Biochemist: How does a small helical binder grip a surface where leucine, valine and phenylalanine lie among charged and amide side chains? That is the problem posed by this tetratricopeptide repeat protein from Ancylomarina.

The target, possibly a single domain: MIQNKDYILKLIEAAGKAITKMIGFKEKGEYTQALDSLNECYTEHFDSIHIETESNAIKLDLYGNLLKEEAEINLKLGHHDKARNLFQKALETLTKAETQSKTFDLKRNVLIQEIRLALKNNLE

The starting minibinder, 71 residues long: GKEELVRRIRELKRRVAALPPTVDGAFPRGFTGALEDLLVEVQEDEAAARAKLDEYEELFERLLKVLAASQ

Backbone model:
Amino acid sequence: MIQNKDYILKLIEAAGKAITKMIGFKEKGEYTQALDSLNECYTEHFDSIHIETESNAIKLDLYGNLLKEEAEINLKLGHHDKARNLFQKALETLTKAETQSKTFDLKRNVLIQEIRLALKNNLE
Amino acid sequence: GKEELVRRIRELKRRVAALPPTVDGAFPRGFTGALEDLLVEVQEDEAAARAKLDEYEELFERLLKVLAASQ
Repeated sequence: MIQNKDYILKLIEAAGKAITKMIGFKEKGEYTQALDSLNECYTEHFDSIHIETESNAIKLDLYGNLLKEEAEINLKLGHHDKARNLFQKALETLTKAETQSKTFDLKRNVLIQEIRLALKNNLE
Repeated sequence: GKEELVRRIRELKRRVAALPPTVDGAFPRGFTGALEDLLVEVQEDEAAARAKLDEYEELFERLLKVLAASQ
């Protein structure tokens, strides 16, 4: 139990660091390096994730958030097919997190609304 | 202080209640519930409540931008 809690805290820290690093590169217009920051996190912490079988809502929330950020960068780069696929995967991931958590989470629901509007306004 | 946090929470509750009907009703209800819980937390742990309120206000403004862009 303590080890599972330590794993999740480490995952939260890793995802937070990746997003902070990505934002720094994105603000400088360095989109390749921003994507690299997210990919490093995926490779180290999420390389074996299977959304359909993952039961940890926090891990699903973190993964969905990373996918959404990657989708937004691809949208800025004009890679619309890739952005659409990533947004759809983020939505699926966060929807499963909602089901698994059985609690209201404000950040998750804002992310879901952002994804739905991005798909509607830019990619359909 | 605590009084300032309570005023900010109550103001945010009013703004959440005023969200347009295009927002699914479960979302304003859930947010309102979280803010009511935060009023209790202000009395128990002011620093933690302040951090959560800062985040909730940021998320609310982020949501407003998304809704405005949906026109």

Structural biologist: It has to cover greasy groups without stranding polar ones away from water. All structures and binding effects here are computed, not measured. Each step is compared with the template, the best design so far.

Biochemist: What does E55Y do in the binder's third helix?

Structural biologist: Predicted binding is about the same, so the starting design remains the template. Glu55 has no steady contact, and tyrosine only grazes target Lys107. Elsewhere, binder Ser70 gains a hydrogen bond to target Asn121.

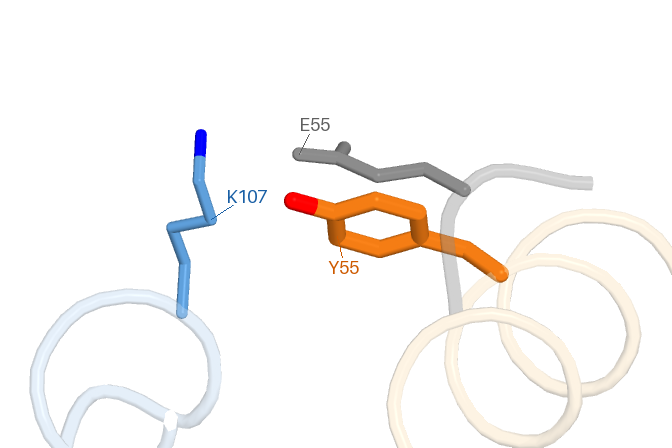
E55Y beside Lys107, with the old side chain gray, the new one orange and target residues blue. Here and below, any dashes link polar atoms that lie close in one sampled model; only those that persist from model to model count as bonds in the text.

Biochemist: And F27E, L59R and L63K together?

Structural biologist: They are predicted to weaken binding greatly. Between them, the original side chains cover target Leu106, Lys107, Asn109, Val110 and Gln113. Charges probably suit this partly greasy patch poorly, but the variant cannot be placed reliably, and no single swap can be blamed.

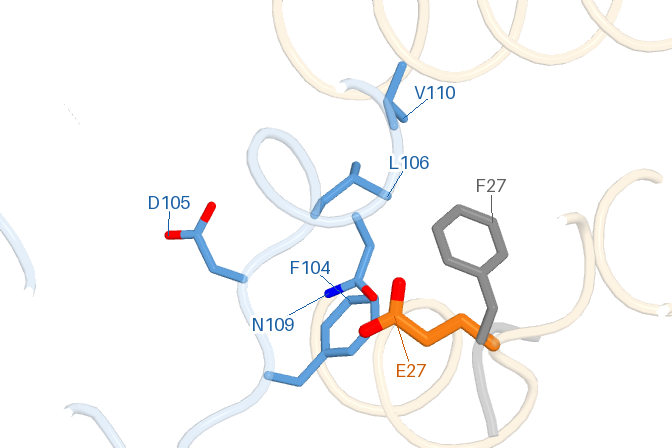
F27E overlaid on the earlier pose, near target Phe104, Leu106, Asn109 and Val110.

Biochemist: What about A34L in the second helix?

Structural biologist: Predicted binding is much stronger, and this becomes the template. Alanine makes no steady contact, whereas leucine reaches target Phe104, plausibly shielding that loop's aromatic ring from water. Binder Ser70 also gains its hydrogen bond to target Asn121.

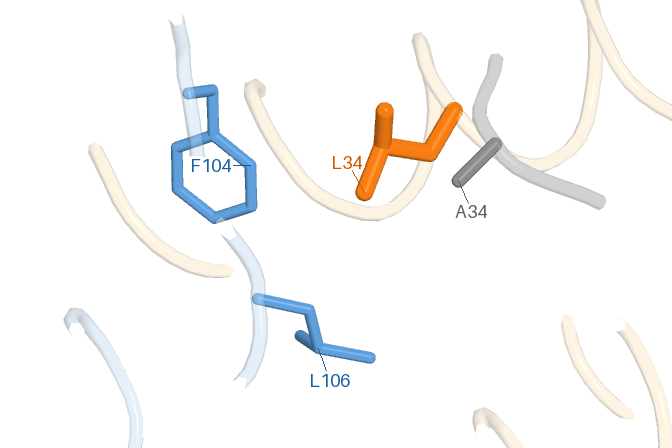
A34L with target Phe104 and Leu106.

Biochemist: How do D24Q, A26Y and G30V fare?

Structural biologist: That design is predicted to bind far worse. Glancing contacts become fuller ones: Gln24 hydrogen-bonds to target Gln113 and meets Arg116, Tyr26 bonds to Asn109 and Gln113, and both Tyr26 and Val30 lean on Phe104. However, the binder shifts and its Phe27 leaves Phe104, so the added bulk may disrupt the existing fit.

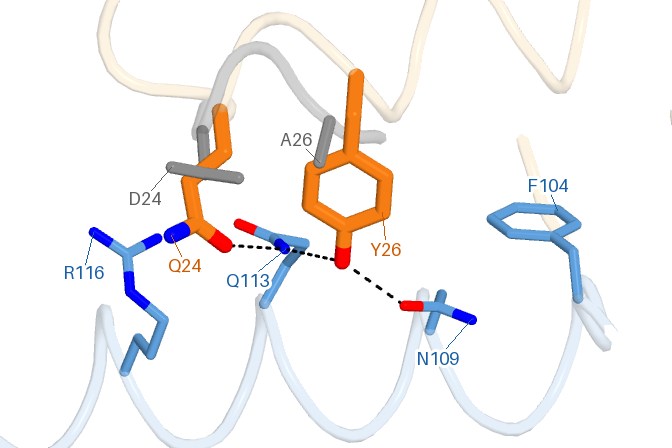
A26Y and D24Q with target Phe104, Asn109, Gln113 and Arg116.

Biochemist: What happens with L67D, late in the third helix?

Structural biologist: It is predicted to weaken binding. Leucine rests against target Leu117, while aspartate finds no steady partner, and binder Ser70 loses its hydrogen bond. A carboxylate seems a poor neighbour for Leu117, and contacts gained elsewhere don't compensate.

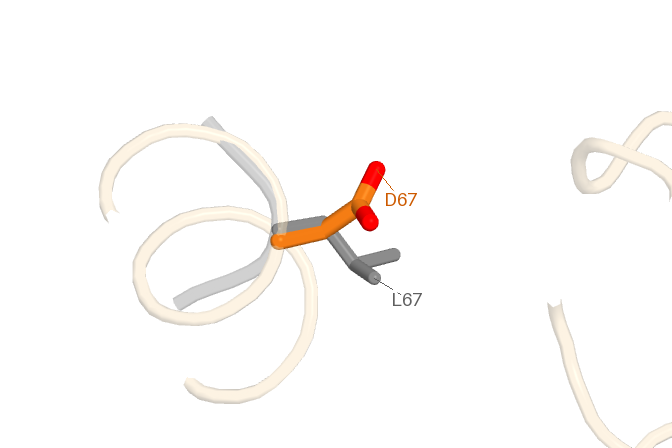
L67D, with the old binder overlaid on the new pose.

Biochemist: And Y56D, earlier in that helix?

Structural biologist: Predicted binding hardly changes, and the template keeps tyrosine. Either side chain contacts target Leu106, suggesting that the ring is dispensable, although other contacts rearrange.

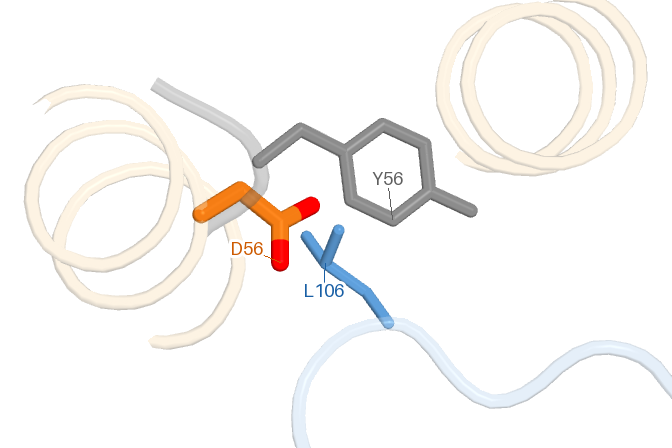
Y56D beside target Leu106.

Biochemist: What comes of D24E, G30T and S70T?

Structural biologist: Predicted binding is much weaker, which the contacts don't explain. Glu24 gains a backbone hydrogen bond with target Gln113, Thr30 presses on Phe104, and Thr70 keeps the bond to Asn121. As with G30V, replacing the binder's tiny Gly30 might cause crowding, but neither swap appears alone.

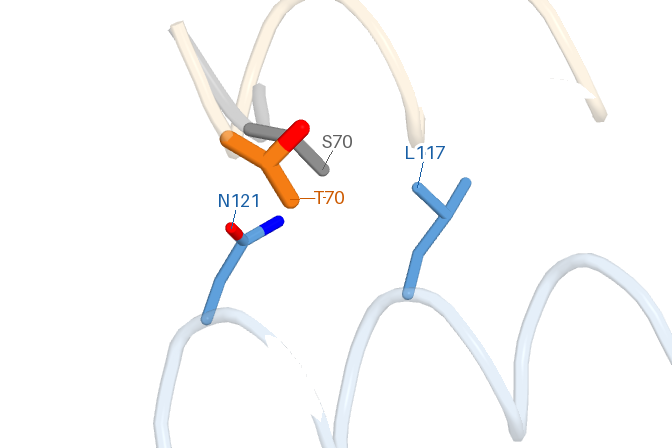
S70T with target Leu117 and Asn121.

Biochemist: How about D24Y, F31W and L59V?

Structural biologist: Together they are predicted to weaken binding sharply. Tyr24 has no steady partner, Trp31 adds target Phe104, and Val59 trades Lys107 for Val110. Meanwhile binder Phe27 loses Leu106 and Val110, and binder Leu67 loses Leu117. The swaps at 31 and 59 stay hydrophobic, so shape may matter too.

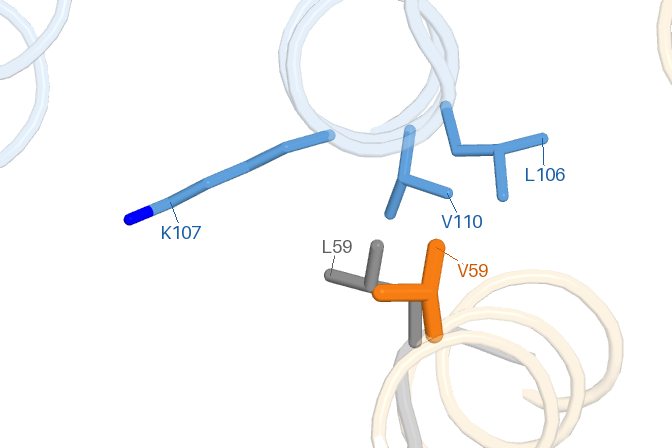
L59V with target Leu106, Lys107 and Val110.

Biochemist: What do V23N, Y56L and V66A do?

Structural biologist: This variant is predicted to bind much worse. Asn23 loses a faint contact with target Gln113, Leu56 only skims Leu106, and Ala66 scarcely reaches Glu114 and Leu117, which valine covers. Binder Ser70's hydrogen bond goes too. Thinner packing at several places is a likely cause.

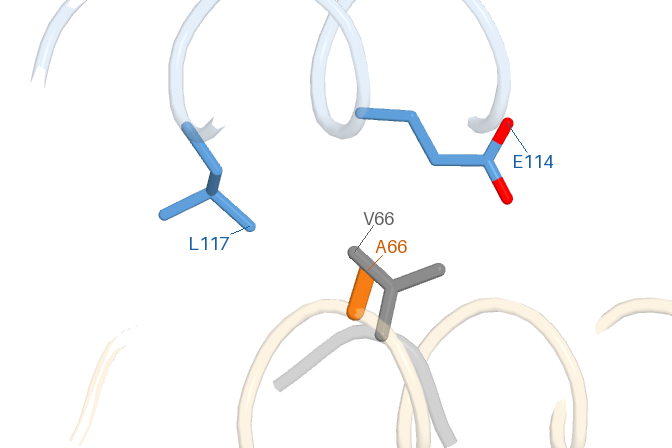
V66A with target Glu114 and Leu117.

Biochemist: And A26P, L59K and R62S?

Structural biologist: Predicted binding is weaker. Pro26 and Lys59 keep their predecessors' contacts, but serine gives up Arg62's salt bridge to target Glu114 and its contact with Val110. That loss may outweigh any relief from removing a positive charge near target Lys68, though the other swaps could contribute.

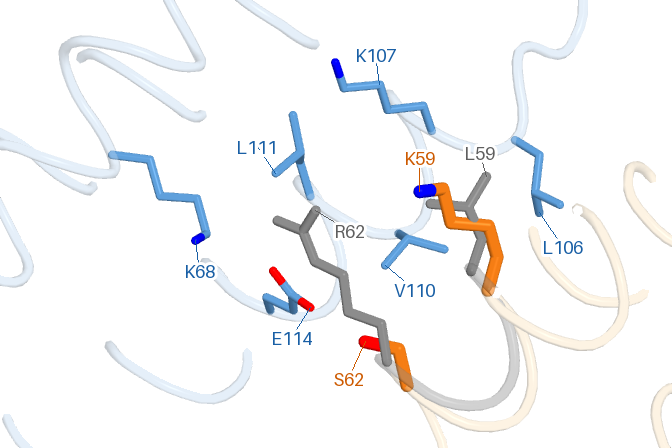
L59K and R62S with target residues including Lys68, Lys107, Val110 and Glu114.

Biochemist: What about A26S alone?

Structural biologist: It leaves predicted binding essentially unchanged and isn't kept. Both small side chains merely brush target Phe104 from the second helix, so the hydroxyl apparently adds little.

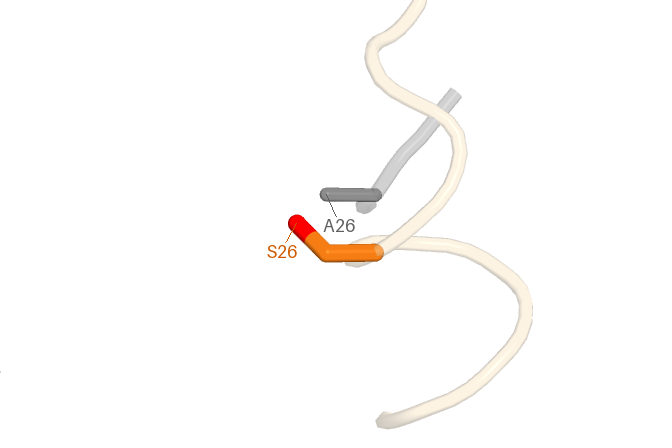
A26S on the binder.

Biochemist: What follows from D24Q, F27K and Y56D?

Structural biologist: The design is predicted to bind worse. Binder Phe27 spans target Phe104, Leu106, Asn109, Val110 and Gln113; lysine holds none steadily, and the binder shifts. Gln24 just grazes Phe104, while Asp56 still meets Leu106. Since Y56D alone is neutral, I suspect the lost Phe27 ring, without excluding D24Q.

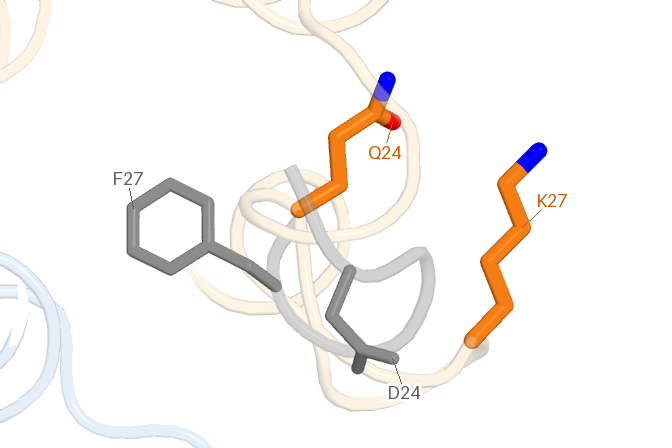
F27K and D24Q, with the old binder superimposed on the new pose.

Biochemist: How does F31M do in the second helix?

Structural biologist: It is predicted to bind about equally well, so Phe31 stays. Methionine retains target Leu106 and adds Phe104, amid gains and losses elsewhere. A flexible hydrophobic chain can apparently stand in for this ring.

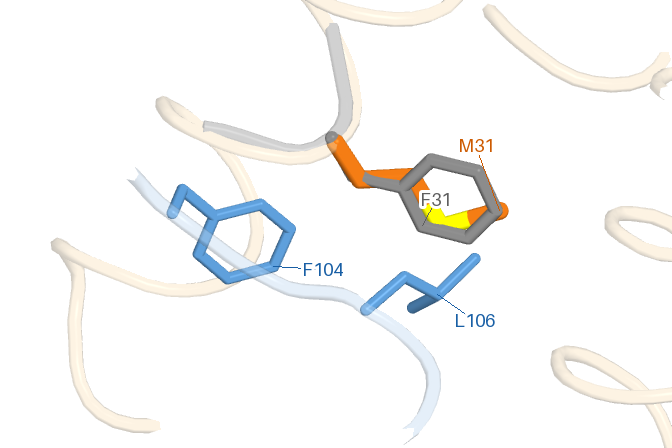
F31M with target Phe104 and Leu106, the old binder overlaid on the new pose.

Biochemist: And T22I, L64A and K65R?

Structural biologist: They are predicted to strengthen binding, and all three enter the template. Thr22, in a binder loop, has no steady contact, but isoleucine lies against target Leu117 and Lys120, whose long aliphatic stem can also suit a greasy partner. Binder positions 64 and 65 lack steady contacts before and after, making Ile22 the likeliest contributor, though it isn't isolated.

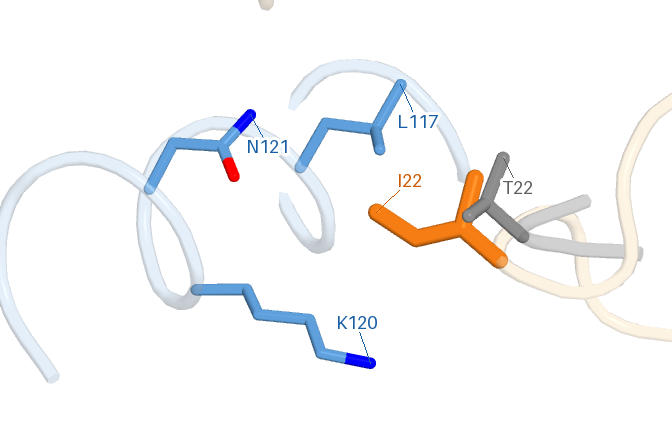
T22I with target Leu117, Lys120 and Asn121.

Biochemist: What about A17Q, D24E and F31A?

Structural biologist: Predicted binding is far weaker. Ala31 meets target Phe104 but loses the ring's contact with Leu106, and neither Gln17 nor Glu24 holds the target steadily. The binder shifts, with its Ile22 leaving Leu117 and Lys120 and its Phe27 leaving Val110.

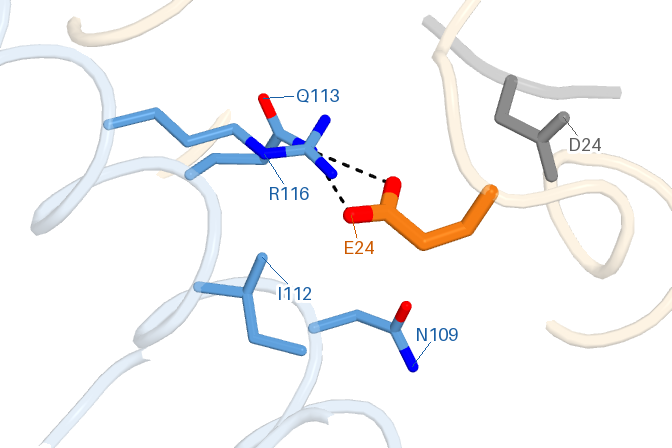
D24E with target Asn109, Ile112, Gln113 and Arg116, the old binder overlaid on the new pose.

Biochemist: And A17Q and D24E with G33A instead?

Structural biologist: Predicted binding is about level with the template, which stays. Gln17 and Ala33 make no steady contact. Glu24 forms a salt bridge with target Arg116, which aspartate only brushes, yet brings no clear benefit. The comparison points to F31A as the previous step's liability, probably because alanine is too short to cover Leu106.

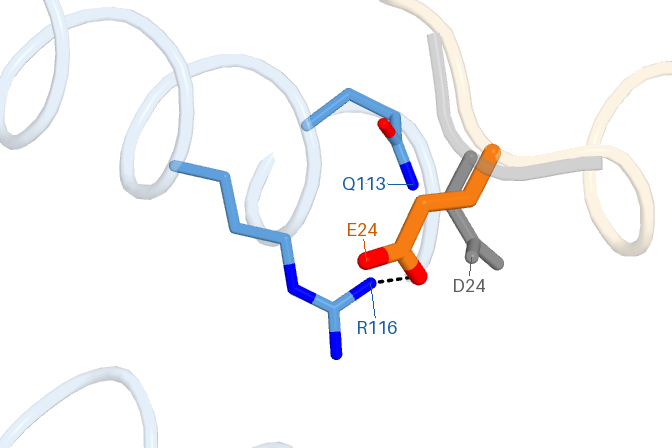
D24E with target Gln113 and Arg116.

Biochemist: Which design is best overall?

Structural biologist: The one carrying A34L, T22I, L64A and K65R, which is predicted to bind far better than the start, with a confidently modelled interface.

Its sequence: GKEELVRRIRELKRRVAALPPIVDGAFPRGFTGLLEDLLVEVQEDEAAARAKLDEYEELFERLARVLAASQ

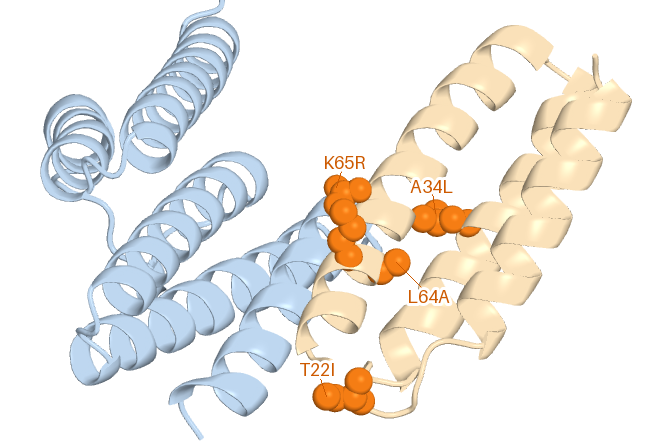
The final complex, with the target pale blue, the binder pale orange and side chains that differ from the start as orange spheres.

Biochemist: So what does this target want from a binder?

Structural biologist: The predictions favor hydrophobic cover over two patches. Around target Phe104, Leu106 and Val110, the binder offers the ring of Phe27, a sizeable nonpolar residue at 31 such as phenylalanine or methionine, Leu59, and Leu34, the clearest single gain. Around target Leu117, it offers the aliphatic Ile22, Val66 and Leu67. Among polar contacts, binder Arg62 pairs with Glu114 and Ser70 with Asn121, although that hydrogen bond can come and go with little predicted effect. Binder position 56 tolerates aspartate, and 26 tolerates serine.

They disfavor aspartate at binder position 67 and, judging from combined swaps, charge at 27, small side chains at 31, 62 or 66, and added bulk at 30. Extra polar contacts from position 24 bring no evident reward. The additions they favor reach uncovered nonpolar surface while leaving the existing packing in place.